Side-chain changes in a minibinder against a RelE/ParE family toxin

The surface covered by this binder consisted of a helical face and a neighbouring strand, with exposed aromatic and aliphatic side chains bordered by charged ones. It belonged to a RelE/ParE family toxin from a type II toxin-antitoxin system of Streptosporangiales. All structures and binding outcomes here were computed, and none was measured in the lab.

Target sequence: MGERSKARWRFYTTPSGAEVVSKEIREVLQGKPPLIELGNLMWRIEHDNVLDRDVRTLGRGLREARLSHAGNEYRLYYALLTDGEHLLLGLKFHQKGSGGAQERAIETARDRLAEWRSRI

Starting binder, 91 residues: NNNEYSDFAEFMFATRLIQLFKLTGEAPLSLLEKAGLTEEEYDAAAKSARENGDYTDLFSLGEKMARRMVASGISNDEVLELIRKELEAAQ

A model of the two together, with the target as the first chain:
């Protein structure tokens, strides 16, 4: 793919306008350096300039972006929506941990995506 | 309040400002003007990044720039497009 993506990032907000993804990012990432690295990854995704290890698809329109910082692993769940303006919609941010936390994060992302789409 | 897109725009703008600083090292005068900020304020915030590689102050300035632009009536989408144009031109 030689052309840059025209998609732009937006974070999911609840129907009341709560910026739940932004809050998750700031609660999970301590300090400015990992925030800056996340922003750089999101820029690369916008420009279709990612490695295979950076992103994967999870089906039903959900994607996973992977961030490593200082020995910790993080996940940004997002969707690419093309049925209107091309939108990279951030849906859930989560530090990879033990147990079922990842399954719960993915289900949260799927619920948020379904809710966003229901707003037609 | 914090339920608007302003937190997203602040985050994204701040990360883009740091990318721009890394590419150019120069004050983005057009963006500063739109935010009602001076080159002196930018240089003060950029000092620790230049001397120590510590981007905390510059990140905070980026958040403030985005807040000011939005408060002046520029949409979140346009705020992000303005810095995107600067960053793409610098590459």

The binder laid its first helix across this surface, with further contacts from its fourth and fifth helices. Each step was made on the best design so far, called the current lead, and compared with it.

Step 1 examined Asp7His + Glu63Arg, and predicted binding was essentially unaffected. Binder Asp7 in the first helix and Glu63 in the fourth had both formed salt bridges with target Arg26. These disappeared, and Arg63 found no lasting partner, but His7 kept the backbone hydrogen bond to target Glu19 and rested against that residue. Either the bridges contributed little, or removing the repulsion between Asp7 and Glu19 offset their loss. The starting design remained the current lead.

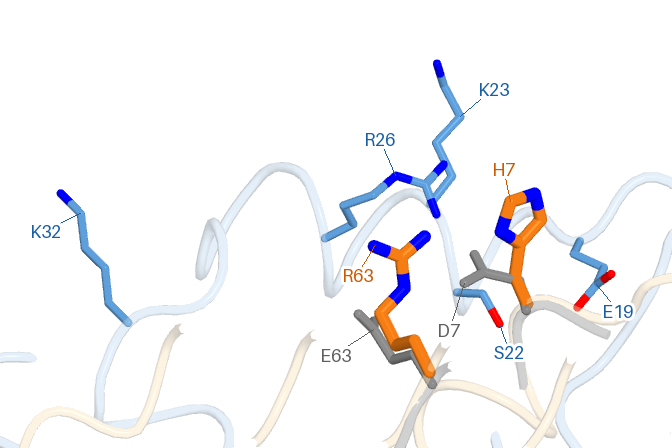
Asp7His + Glu63Arg near target Glu19, Arg26 and Lys32, with old side chains in gray, new ones in orange and target residues in blue. Throughout, dashed lines are the polar contacts of just the one model drawn; the discussion ignores those that don't recur across predictions.

Introduced in step 2, Asp7Glu + Phe8Val gave a predicted affinity that was severely compromised. Glu7 still paired with target Arg26. Phe8, also in the first helix, had lain against target Trp9, Arg10 and Phe11, whereas the smaller valine reached target Phe11 and Ser22. Both binder positions lost their backbone hydrogen bonds to target Glu19, which may have loosened this end of the helix. Neither change could be blamed alone, and both were dropped.

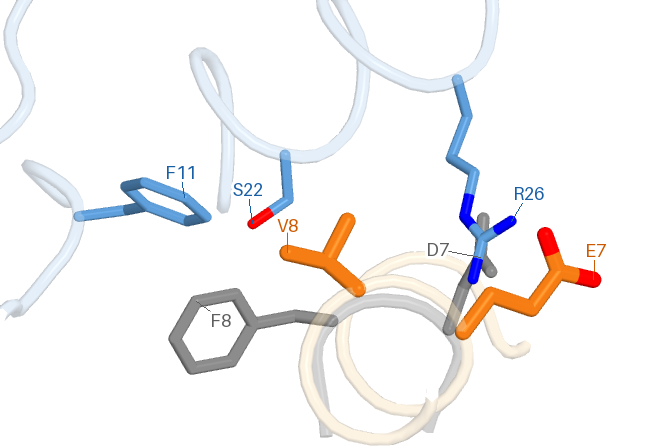
Asp7Glu + Phe8Val beside target Phe11, Ser22 and Arg26, with the old binder superimposed on the new pose.

Phe59Gln, in step 3, seemed to hurt modelled binding. From the fourth helix, the phenylalanine had covered target Lys32, Leu35 and Ile36. Glutamine retained only Leu35 of that patch, while hydrogen bonding to target Gln30 and the backbone of Gly31. Exposed hydrogen bonds compete with water, so they probably could not repay the lost nonpolar packing. Phe59 stayed.

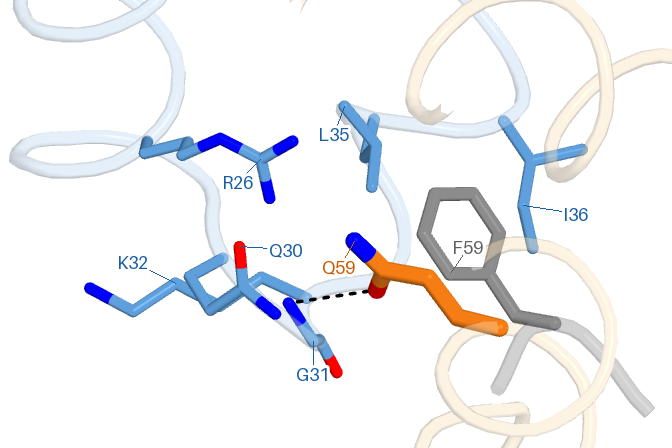
Phe59Gln with target Gln30, Gly31, Lys32, Leu35 and Ile36.

Step 4 tested Glu4Lys, which left computed binding about the same. Glu4, in the binder's N-terminal loop, had only grazed target Gly17 and Glu19, and lysine made no persistent contact. Reversing a charge so loosely associated with the target apparently mattered little, and the change was not kept.

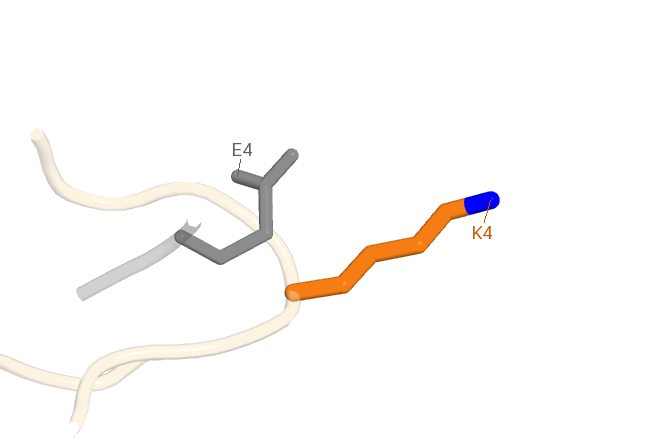
Glu4Lys with the old binder overlaid on the new pose and no target residue near enough to draw.

With Phe59Ala in step 5, the expected affinity was reduced. Alanine was too short to keep the ring's contacts with target Lys32, Leu35 and Ile36, and nothing else in the interface made up for them. Together with the glutamine result, this suggested that the patch rewarded a large side chain with a nonpolar face. The current lead was unchanged.

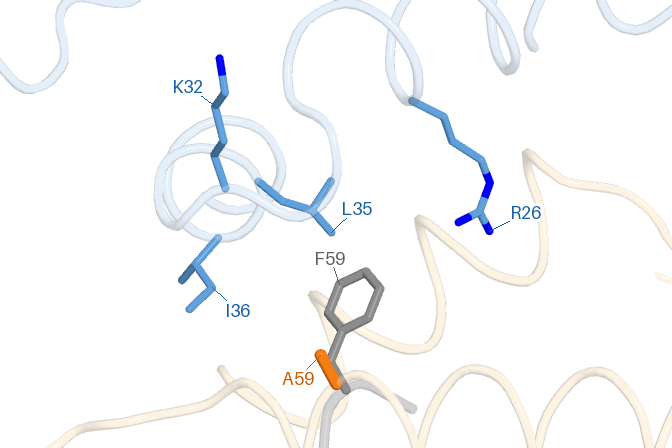
Phe59Ala opposite target Lys32, Leu35 and Ile36.

Asn3Phe, in step 6, seemed not to matter for predicted binding. Neither residue at this N-terminal loop position held on to the target. An added aromatic ring generally needs a surface to bury itself against, and this one evidently found none. It was not carried forward.

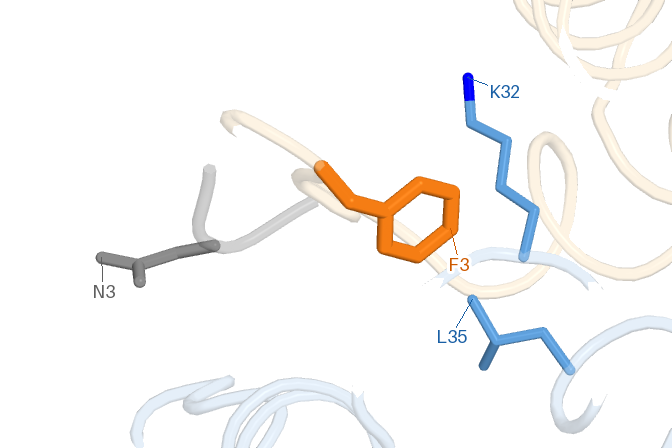
Asn3Phe with target Lys32 and Leu35, the old binder laid over the new pose.

Step 7 examined Asp7Asn + Ile18Lys, and modelled binding was greatly diminished. Asn7 still touched target Glu19 but lost the backbone hydrogen bond to it, along with the salt bridge to target Arg26. Further along the first helix, Lys18 met target Ile36 as isoleucine had, now bringing a charge to a nonpolar contact. The binder shifted, separating its Met12, Thr15 and Gln19 from their packing partners, target Met42, Gly39 and Trp43 respectively. Either change could have driven this, and both were discarded.

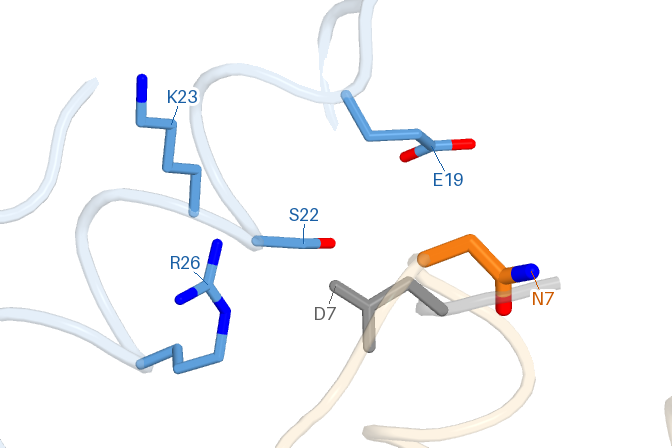
Asp7Asn among target Glu19, Ser22, Lys23 and Arg26.

Placed in the binder in step 8, Glu4Asp + Phe11Val gave a far lower computed affinity. Binder Phe11 had reached from the first helix into a hydrophobic cluster of target Phe11, Leu35, Leu38 and Met42. Valine lost all of this and merely brushed target Arg26. Asp4 remained peripheral, and that position had already tolerated lysine, so the missing ring was the likelier cause, although it was not tested alone. The pair was dropped.

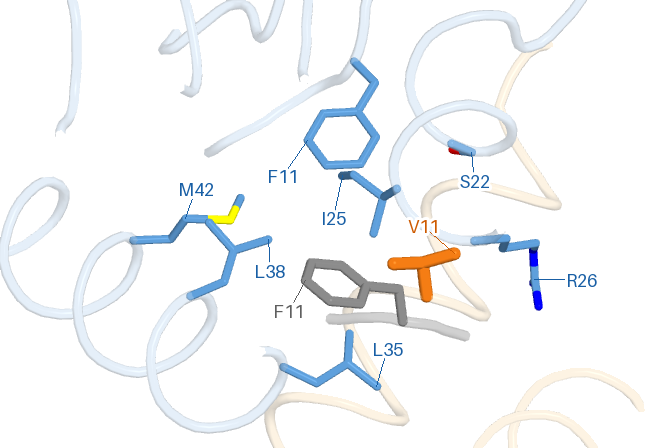
Phe11Val with target Phe11, Arg26, Leu35, Leu38 and Met42.

Phe59Tyr, in step 9, seemed to help predicted binding. Tyrosine covered the same target Lys32, Leu35 and Ile36, preserving the packing that glutamine and alanine had given up. Its hydroxyl may have suited the partly exposed edge of the patch, but no new hydrogen bond appeared, so the contacts did not explain the gain. This variant became the current lead.

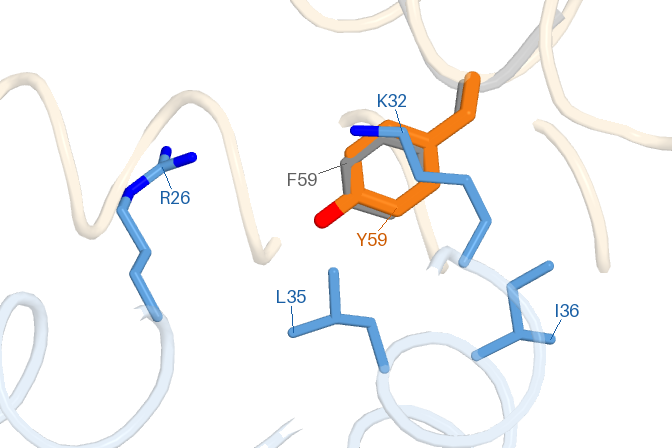
Phe59Tyr against target Lys32, Leu35 and Ile36.

Step 10 looked at Arg16Tyr, and expected binding was largely unaffected. In the current lead, this first-helix arginine lay against target Trp43, hydrogen bonded to the backbone of Gly39 and formed a salt bridge with Glu46. Tyrosine kept the Trp43 contact and hydrogen bonded to Glu46, while binder Gln19 took over the bond to Gly39. It looked like an even exchange, and Arg16 stayed.

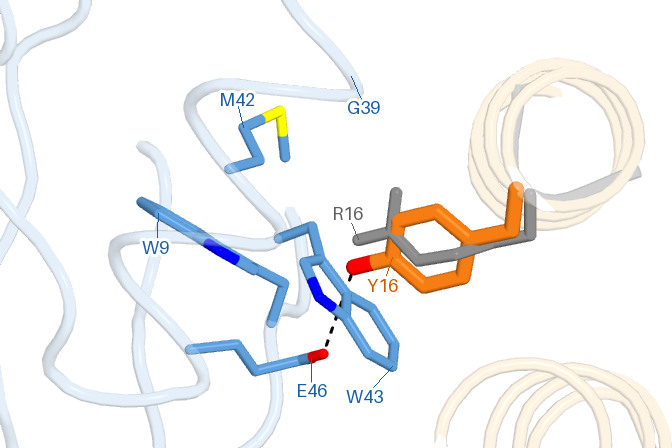
Arg16Tyr beside target Gly39, Trp43 and Glu46.

Introduced in step 11, Tyr55Ile gave a modelled affinity that was conserved. This loop residue, just before the fourth helix, traded contact with target Ile36 for contact with Lys32. Among other adjustments, binder Thr15 picked up Ile36 and binder Asp77 paired with target Arg10, which may have compensated. The current lead kept Tyr55.

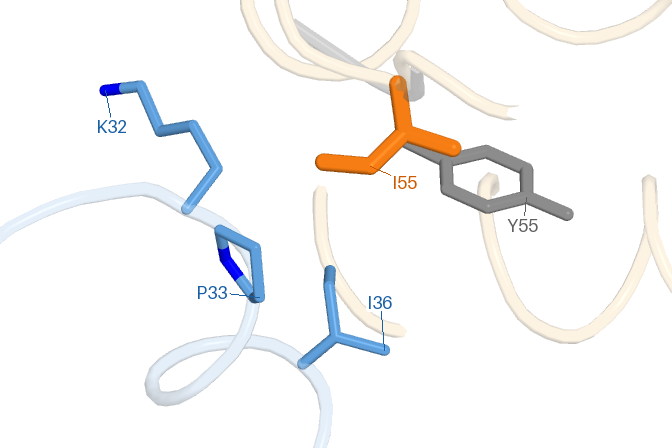
Tyr55Ile near target Lys32, Pro33 and Ile36.

Phe8Ser + Met12Val, in step 12, appeared to make little difference to computed binding. Ser8 gave up target Trp9 and Arg10 but still touched target Phe11, kept the backbone hydrogen bond to Glu19 and added a side-chain bond to it. Val12 made only glancing contacts where methionine had rested on target Trp9 and Met42. Salt bridges also appeared from binder Asp77 and Glu88 to target Arg10 and Lys6. A ring at position 8 was therefore dispensable in this setting, perhaps because polar contacts replaced it. Neither change was adopted.

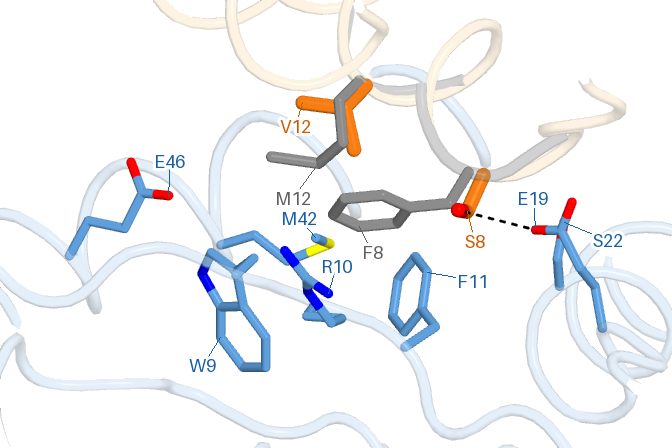
Phe8Ser + Met12Val with target Trp9, Arg10, Phe11, Glu19 and Met42.

Step 13 examined Phe8Asp + Tyr59Ala, and predicted binding was sharply diminished. Asp8 hydrogen bonded to target Ser22, but it lost the backbone bond to Glu19 and put a negative charge beside that carboxylate. Ala59 left target Leu35 and Ile36 and scarcely reached Lys32. Alanine there had already been costly alone, and charge repulsion at position 8 plausibly added to the damage. The current lead stood.

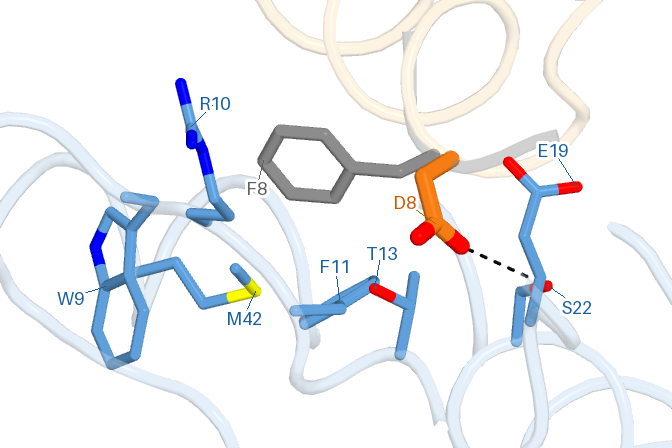
Phe8Asp near target Phe11, Glu19 and Ser22.

Built into the binder in step 14, Tyr5Val + Arg84Trp gave a predicted affinity that was improved. In the N-terminal loop, Val5 lost the tyrosine's contact with target Arg10. In the fifth helix, Arg84 had touched target Trp43 and paired with Glu46, but it had also pressed against the like-charged target Arg8. Tryptophan kept only the Arg8 contact, plausibly replacing repulsion with a favorable meeting of ring and cation. New contacts elsewhere included binder Leu23 against target Trp43 and a hydrogen bond from binder Ser60 to target Lys32. The changes were not tested separately, so the credit belonged to the pair, and both entered the current lead.

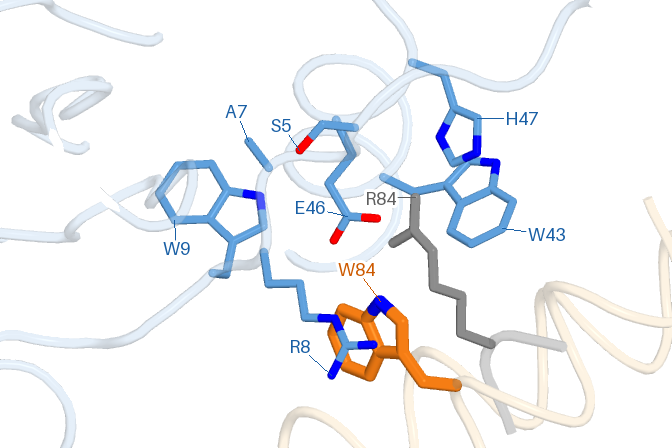
Arg84Trp with target Arg8, Trp43, Glu46 and His47.

Met12Ile + Ile18Met, in step 15, seemed to hurt modelled binding. Met12 had rested on target Trp9, which the shorter, branched isoleucine hardly reached, while Met18 preserved the contact with target Ile36. Binder Ser60 lost its bond to target Lys32, and binder Glu10 gained a salt bridge to target Arg26. Weaker packing at position 12 was a possible cause, but valine had been tolerated there alongside Ser8, so the contacts did not settle it. Both changes were dropped.

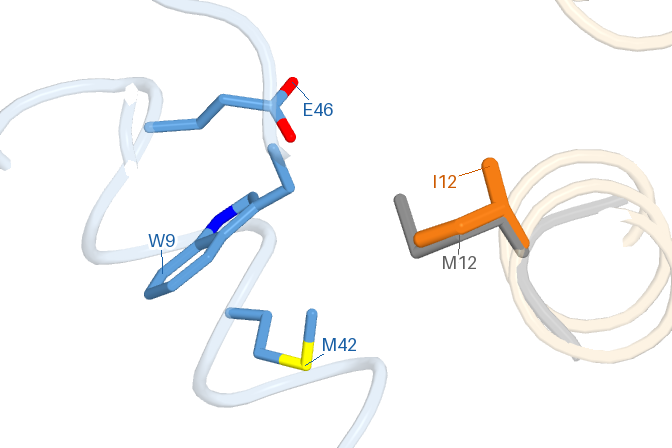
Met12Ile beside target Trp9, Met42 and Glu46.

Step 16 tested Tyr55His, and computed binding was about the same. The smaller ring only skimmed target Ile36, where tyrosine had made steady contact, and binder Trp84 gained a contact with target Lys6. As with isoleucine, this loop position appeared tolerant, and the current lead was retained.

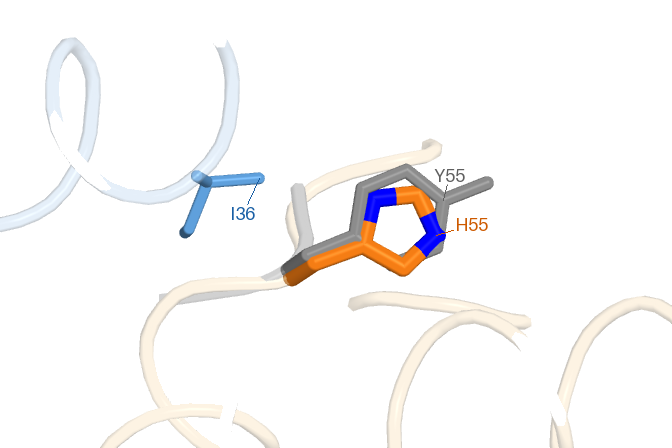
Tyr55His next to target Ile36.

The best design overall carried Tyr5Val + Phe59Tyr + Arg84Trp. It was predicted to bind far better than the start, and its interface was modelled with confidence.

Final binder sequence: NNNEVSDFAEFMFATRLIQLFKLTGEAPLSLLEKAGLTEEEYDAAAKSARENGDYTDLYSLGEKMARRMVASGISNDEVLELIWKELEAAQ

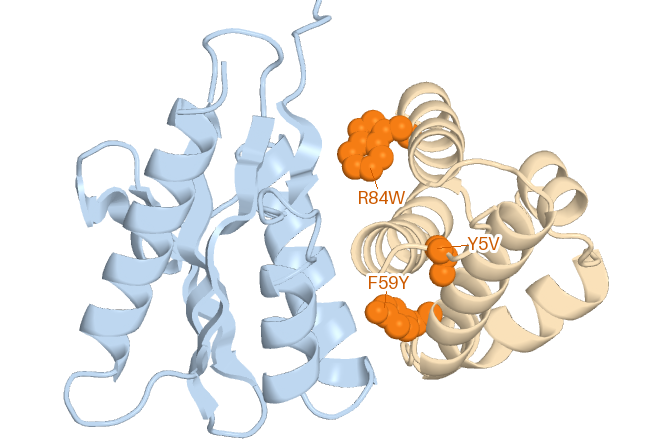
The final complex, with the target in pale blue, the binder in pale orange and the side chains changed by Tyr5Val + Phe59Tyr + Arg84Trp as orange spheres.

For this target, the predictions favored aromatic coverage of its nonpolar patches. That meant binder Phe11 in the cluster of target Phe11, Leu35, Leu38 and Met42, and a ring at binder position 59, preferably tyrosine, over target Lys32, Leu35 and Ile36. They also favored tryptophan at binder position 84 against target Arg8, at least together with Val5. Binder position 16 accepted arginine or tyrosine, each able to lie on target Trp43 and reach Glu46, while loop positions 3, 4 and 55 looked permissive.

The predictions disfavored alanine or glutamine at binder position 59. On the less certain evidence of paired changes, they also argued against shrinking binder Phe11, placing an acid at position 8 and replacing Ile18 with lysine or methionine. At binder positions 7 and 8, they favored side chains that preserved the backbone hydrogen bonds to target Glu19, since every variant that lost either bond was predicted to bind far worse.